The target is the citrate lyase acyl carrier protein from Lutibacter, or possibly one domain of it. The binding site lies mainly on its strands, with contributions from neighbouring loops, and mixes hydrophobic and charged side chains. The binder is a nanobody (VHH) of 112 residues, numbered sequentially rather than by an antibody convention. All structures and binding outcomes are computational estimates, and none has been measured.

Target sequence: MEIIRKSQSGSFESSDIIILIEPVEPNSGRNIDIDSSVMLEYGTTIKELIISKLDSYNISDIHLIAKDKGALELTINARLETAIKRACNIQKATMA

Starting design: EVQLVESGGGLVQAGGSLRLSCVASGITIEKNLMAWYRQPPGNERDWVATIIKKSTFYADSVKGRFTVSRDNAKNTLYLQMNSLEPEDTATYYCWDFDDDIWGQGTLVTVSS

The predicted pose of the binder on its target:
């Protein structure tokens, strides 16, 4: 999949996370910026969730910004999914 | 001491324009995630636009009509609102995610 447009998911509320995605030039790689109000305890988990999701969609070129206010893992996965789908031109699984 | 102060709200006719300002004091907003939210009368607060460094993001309902920008020398966040519609009527809030600080809000009323 390719990131072809900007997207945002999440909210300002406690126990939520804001995910911001924007396209980068082809072959620019992944630029992942994470900031969490509970970074010492949770930053590694958030990074692992992001990388796992990007790997599952085979996304190589992205600028992703994650701003966390103590979101649960289930919430983080949901916000990532929404932001990625909105930023991708998800093609039907057919042809080529 | 640390605060965000919005201004520029008011009454405008549909199709008109307004520019909102949010002046930060006690903090530097240059590298922070800054956002505009709005709360229509009797409704929940809705996301409008986000700026972080050079990147800007917009809700679908305002895309193409609103522009968020930042003047780092003045430590001020802006929201340029064009082609205003009655549905844009709301109290507009400036928000600094990194410091978790909200402004007091500025009321925008768009008359039909």
């Amino acid at each position: 999949m390719e990131i072809i447009r900007k997207s945002q998911s999440g909210s300002f509320e406690s126990s939520d996370i804001i995910i911001l995605i924007e396209p980068v030039e082809p072959n620019s790689g992944r630029n992942i910026d994470i900031d969490s109000s509970v970074m010492l305890e949770y930053g590694t988990t958030i990074k692992e969730l992001i990388i796992s999701k990007l790997d599952s969609y085979n996304i190589s070129d992205i600028h992703l910004i994650a701003k966390d206010k103590g979101a649960l893992e289930l919430t983080i996965n949901a916000r990532l999914e929404t932001a990625i789908k909105r930023a991708c031109n998800i093609q039907k699984a057919t042809m080529a | 001491e640390v605060q965000l102060v919005e201004s520029g709200g008011g009454l405008v006719q549909a199709g008109g324009s307004l520019r909102l300002s949010c002046v930060a004091s006690g903090i530097t907003i240059e590298k922070n995630l800054m956002a505009w939210y709005r709360q229509p009368p009797g409704n929940e607060r809705d996301w409008v636009a986000t700026i972080i460094k050079k990147s800007t993001f917009y809700a679908d309902s305002v895309k193409g009509r609103f522009t968020v920008s930042r003047d780092n020398a003045k430590n001020t966040l802006y929201l340029q609102m064009n082609s205003l519609e009655p549905e844009d009527t709301a109290t507009y809030y400036c928000w600094d995610f990194d410091d978790d600080i909200w402004g007091q809000g500025t009321l925008v009323t768009v008359s039909s």

In the starting model, CDR2 residue F57 rests against target K6, S7, L20, I21 and E22. Nearby, binder S55 hydrogen bonds to target E22, and binder I52 touches target I65. CDR3 lies against target F12, I18, K67 and K69. Each design mutates the best one so far, called the working design.

The first design combines L33I in CDR1 with F57Y in CDR2, and its predicted affinity falls far below that of the starting design. No reliable binding pose emerges. L33 had contacted target L20 and K67, so the branching of one interface side chain changes as another gains a hydroxyl, and their effects cannot be separated here.

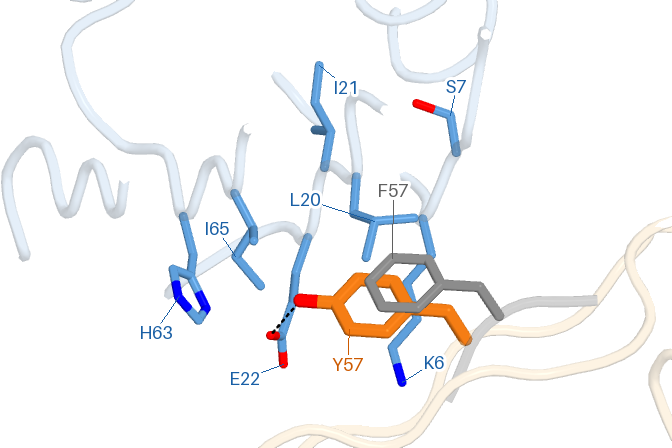
F57Y near target K6, L20, I21 and E22, with the old side chain gray, the new one orange and target residues blue. Dashes in these pictures mark polar contacts in a single prediction; the description keeps to bonds found in a majority of the models.

With N32H in CDR1 and F97E in CDR3, interaction with the target is predicted to be favoured. Position 32 makes no stable contact before or after. F97 lay against target I18, K67 and K69, whereas E97 forms salt bridges with both lysines and touches target F12. Charge pairing plausibly outweighs the nearness of acidic target D35, although neither mutation is tested alone. Elsewhere, binder T56 and Y58 gain hydrogen bonds to target K6 and Q8, respectively, and binder T50 loses its bond to Q8. Both mutations enter the working design.

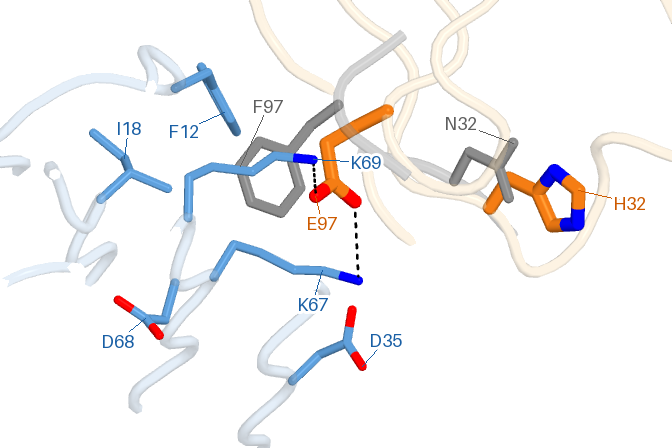
F97E and N32H, with target F12, D35, K67 and K69.

F57Y alone strongly disfavours binding in the prediction. F57 packs against target K6, L20, I21 and E22, but the tyrosine variant has no dependable pose. The only addition is a hydroxyl, which suggests that the site cannot accommodate a polar group at the tip of the ring.

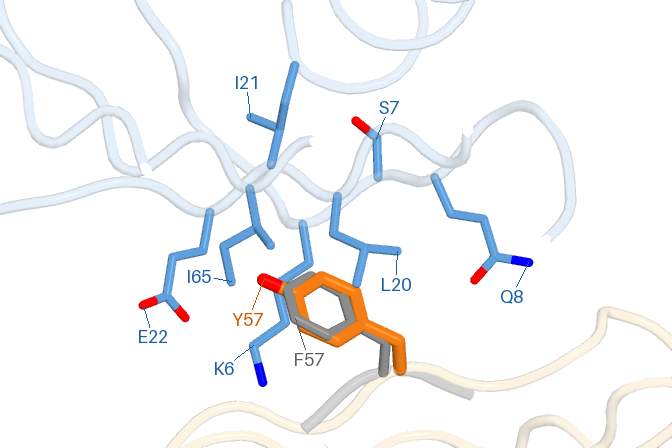
F57Y beside target K6, L20, I21 and E22.

The computed affinity conferred by S55N in CDR2 trails that of the working design by a wide margin. The serine hydrogen bonds to target E22, and with asparagine the binder cannot be placed reliably. An amide can also donate hydrogen bonds, so the shorter reach of serine may be what matters.

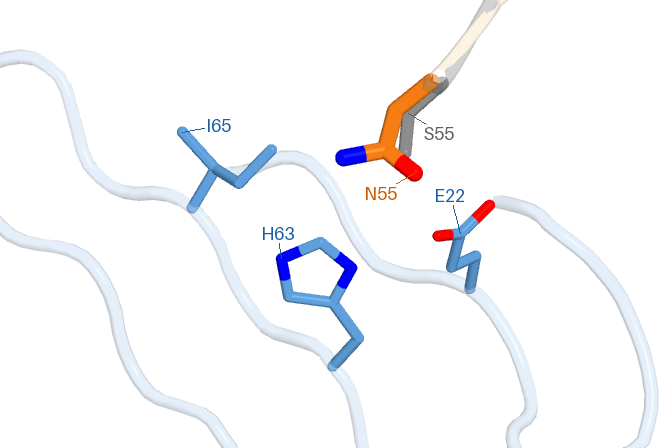
S55N with target E22, H63 and I65.

Under the CDR2 mutation Y58H, the modelled interaction is favoured. Y58 made a backbone hydrogen bond to target Q8, while H58 only grazes that residue. The contacts do not explain the gain. H58 is carried forward.

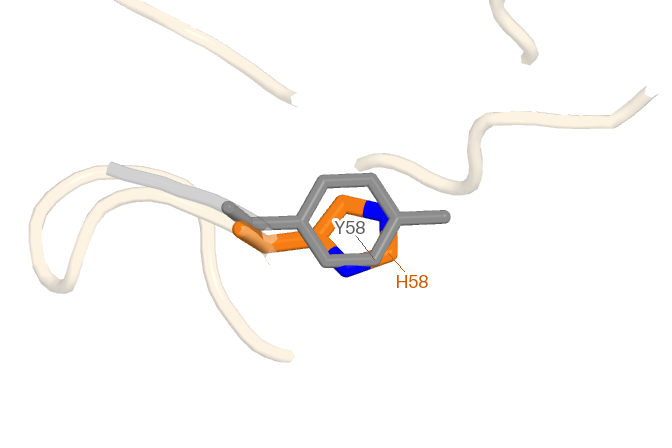
Y58H, with no target residue close enough to be drawn.

F57M is predicted to weaken binding greatly. The ring's packing on target K6, L20, I21 and E22 gives way to an unresolved pose. Methionine is hydrophobic but flexible and has no flat face, so hydrophobicity alone appears insufficient.

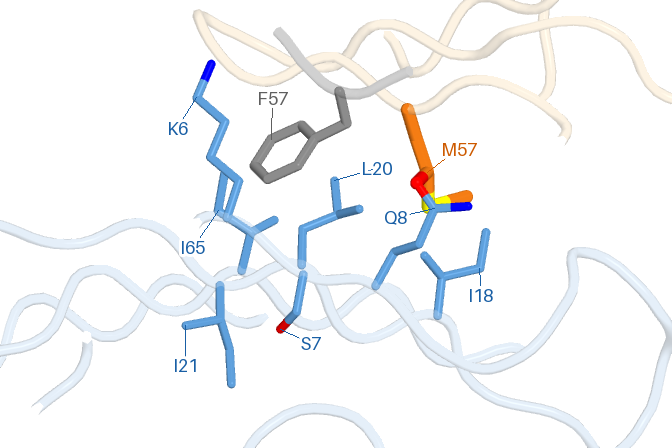
F57M near target K6, L20, I21 and I65.

The expected affinity with F57G is far below that of the working design, and no credible pose is found. Glycine removes the side chain that covered target L20 and I21, and it may also loosen the CDR2 backbone.

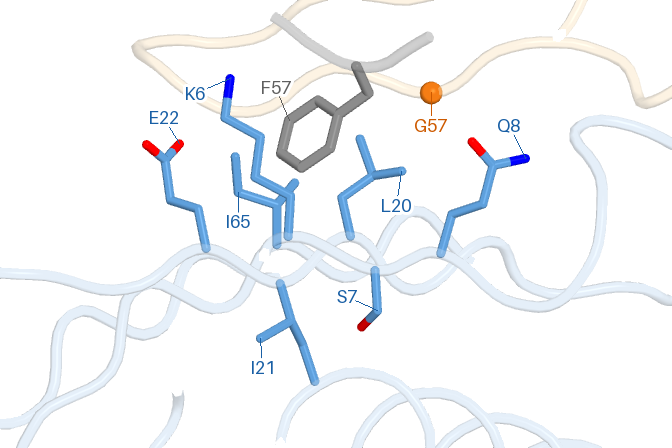
F57G with target K6, L20, I21 and E22.

Under the pair L33Y and S55L, predicted interaction is heavily disfavoured, and the binder has no settled position. Tyrosine adds bulk where L33 now meets target F12 and K67, while leucine cannot make the hydrogen bond from S55 to target E22. Either change could be responsible.

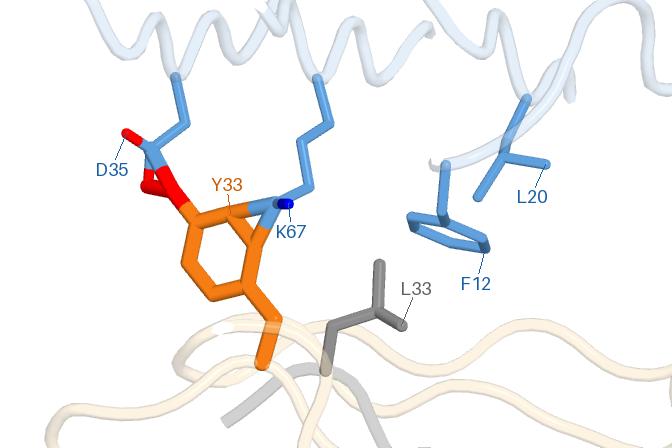
L33Y beside target F12, L20, D35 and K67.

E97V in CDR3 sharply disfavours modelled binding. Valine still touches target F12 but loses the salt bridges to target K67 and K69. Relief from the like charge of target D35 apparently does not compensate, which supports a role for the glutamate in the earlier gain from N32H and F97E.

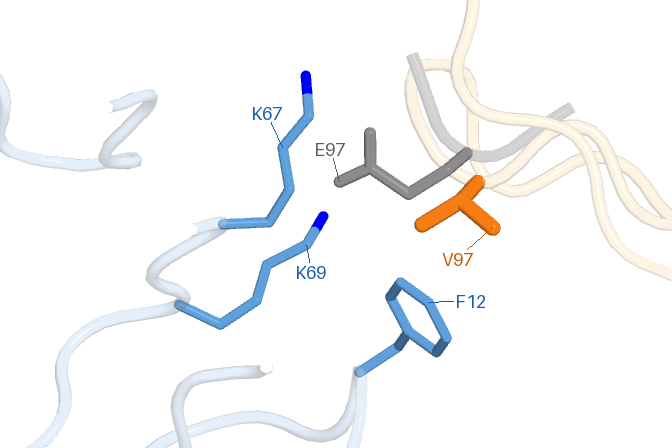
E97V with target F12, K67 and K69.

The predicted affinity conferred by L33W roughly equals that of the working design. Tryptophan keeps the leucine's contacts with target F12 and K67 and extends to target I18, L20, I65 and A66. The position evidently has room for a large ring, but the broader contact brings no clear benefit, and L33 stays.

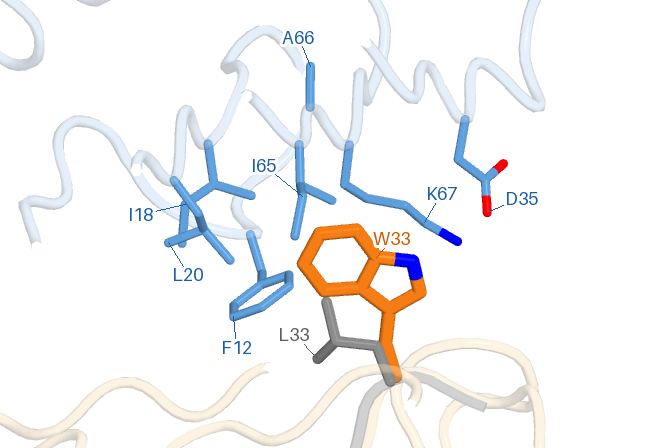
L33W among target F12, I18, L20, I65 and K67.

With F57W, interaction is computed to be disfavoured. Tryptophan preserves the packing on target K6, L20, I21 and E22, reaches target I65, and hydrogen bonds to the backbone of target S7 and I21. Its binder neighbour T56, however, loses a hydrogen bond to target K6. A flat aromatic group without a projecting hydroxyl seems able to hold the pose, though the larger ring may disturb the loop.

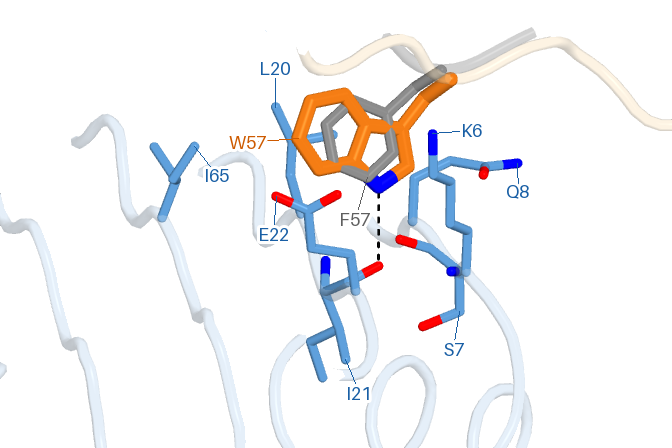
F57W against target S7, L20, I21 and I65.

F57I markedly disfavours predicted binding and leaves the pose uncertain. Isoleucine is short and branched near the backbone, so it probably cannot span the surface that phenylalanine covers between target K6 and L20.

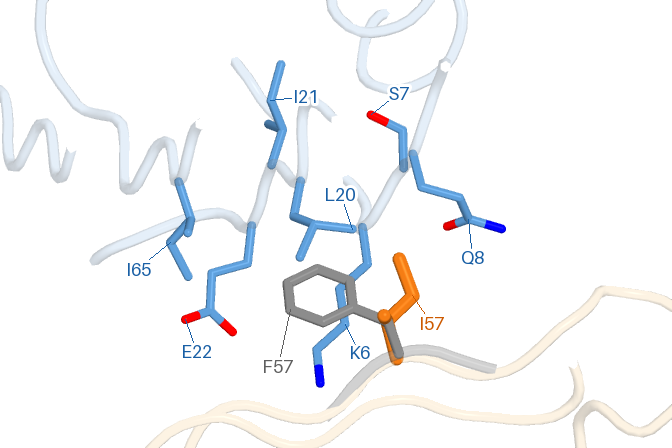
F57I laid onto the earlier design's pose, with target K6, L20, I21 and E22.

The affinity expected from F57K together with E97M falls far short of that of the working design. No trustworthy pose results. The pair replaces the ring on target L20 and I21 with a charged chain and removes the acid that pairs with target K67 and K69, so the loss cannot be assigned to one mutation.

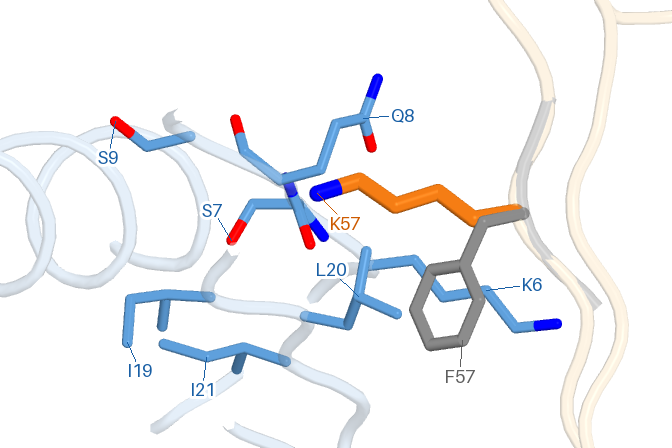
F57K laid onto the earlier design's pose, near target K6, L20 and I21.

Under I52F and T56V, both in CDR2, the modelled interaction is strongly disfavoured. F52 touches target I65 as isoleucine did. V56 keeps the backbone hydrogen bond to target K6 but lacks the hydroxyl for the side-chain bond. These modest contact changes do not account for so large a drop, and neither mutation is isolated.

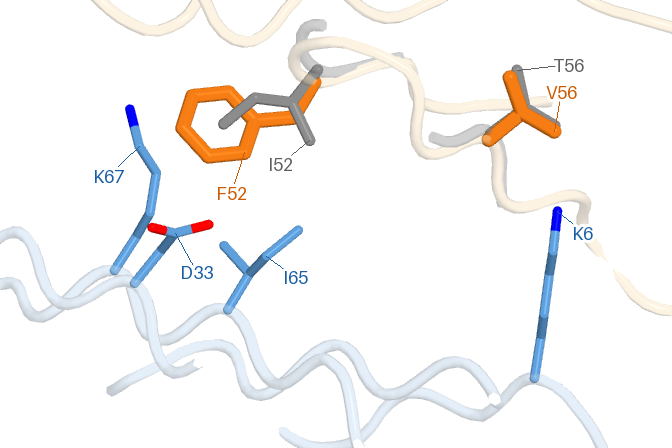
I52F and T56V with target K6, D33, I65 and K67.

I52T strongly favours binding in the prediction. Isoleucine lay against target I65, whereas threonine packs on target E22 and hydrogen bonds to it, joining binder S55 at that carboxylate. The pose also shifts. Binder L33 moves from target F12 and K67 to target D33 and I65, binder Y37 regains contact with target F12, and binder T56 loses its side-chain bond to target K6. The gain may reflect both the small hydrogen-bond donor and the repositioning it permits. T52 joins the working design.

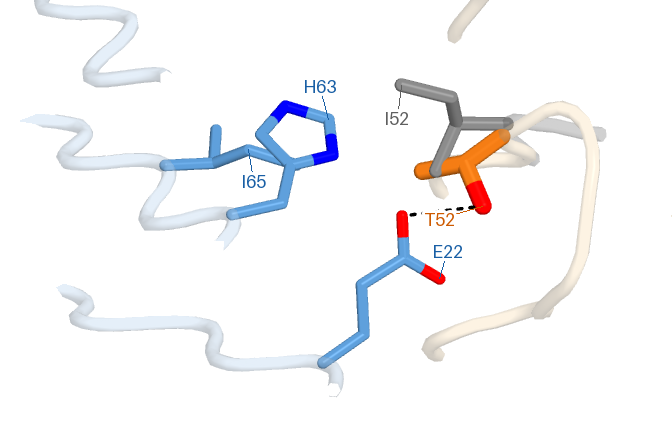
I52T with the old binder laid onto the new pose, beside target E22, H63 and I65.

The computed affinity with F57K alone is far lower than that of the updated working design. F57 still packs on target K6, L20 and I21 after the shift, and lysine yields no convincing pose. A positive charge probably suits neither the hydrophobic surface nor the adjacent target K6.

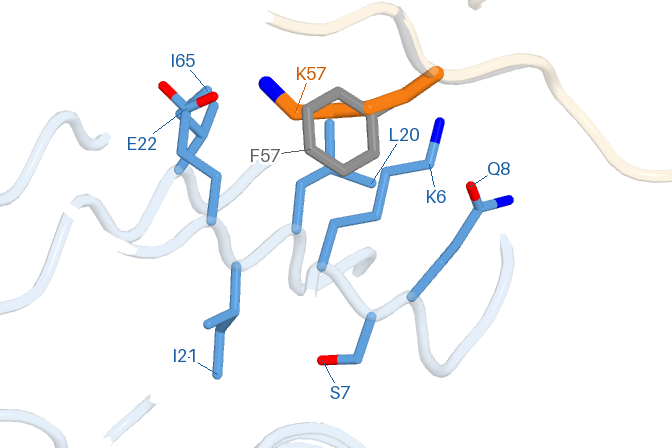
F57K laid onto the earlier design's pose, with target K6, L20, I21 and E22.

Under K54N in CDR2, predicted interaction is essentially unaffected. K54 hydrogen bonds to the backbone of target P23, while asparagine only brushes target E22. That bond appears dispensable, and the working design keeps K54.

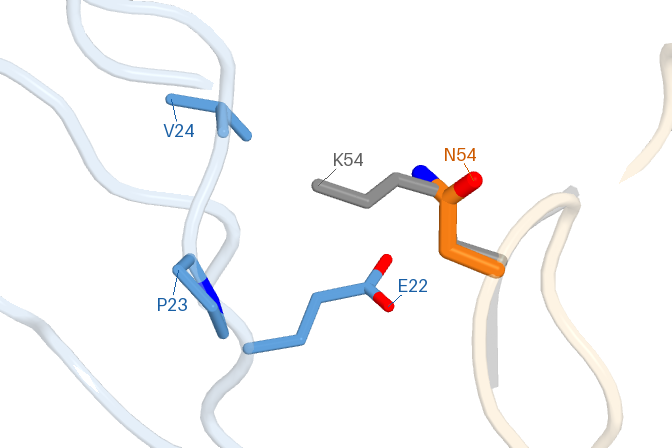
K54N near target E22, P23 and V24.

S55Y with F57N greatly disfavours modelled binding, and no pose is assigned with confidence. A bulky ring replaces the serine at target E22, and a small amide replaces the ring on target K6, L20 and I21. Both positions are sensitive to single mutations, so either could contribute.

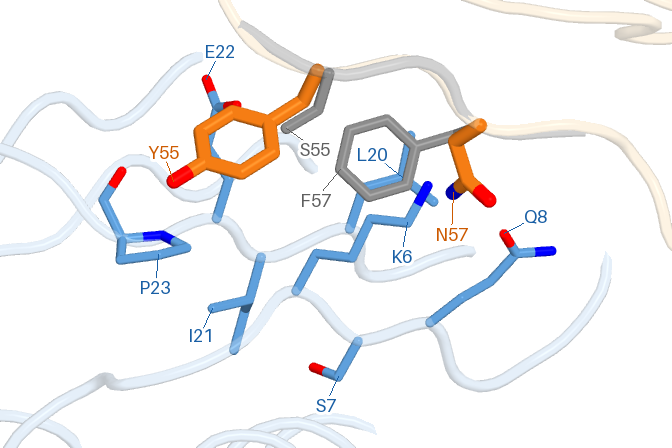
S55Y and F57N laid onto the earlier design's pose, with target K6, L20, I21 and E22.

The best design overall carries N32H, I52T, Y58H and F97E. Its predicted binding is far better than that of the starting design, and its interface is modelled with confidence.

Final design: EVQLVESGGGLVQAGGSLRLSCVASGITIEKHLMAWYRQPPGNERDWVATITKKSTFHADSVKGRFTVSRDNAKNTLYLQMNSLEPEDTATYYCWDEDDDIWGQGTLVTVSS

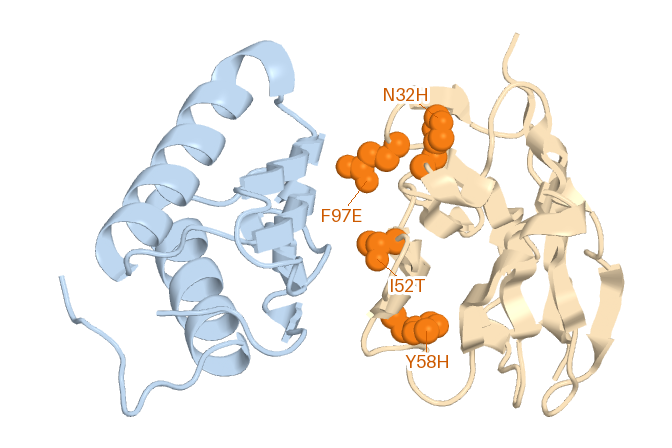
The final complex, with the target pale blue, the binder pale orange and the side chains that differ from the start as orange spheres.

The predictions favour a binder anchored by CDR2, with phenylalanine at position 57 against target K6, L20 and I21. Tryptophan there keeps a pose at a cost, while tyrosine, methionine, isoleucine, glycine and lysine each lose it. Target E22 is best met by small hydroxyl side chains, threonine at binder position 52 and serine at 55, where even asparagine is poorly tolerated. Histidine is preferred to tyrosine at 58 for unclear reasons, and its backbone bonds to target Q8 in the final model.

The target's lysines favour acidic partners. In the final model, binder E97 pairs with target K67 and framework E44 with target K69. Framework Y37 and W47 cover target F12, and W47 also reaches target I18 and L20, although these framework positions are untested. Binder positions 33 and 54 each accept a substitution with little predicted effect. The changes to avoid are replacing F57, enlarging S55 and exchanging E97 for a small hydrophobic residue, and added contact alone, as the tryptophan variants show, does not ensure better predicted binding.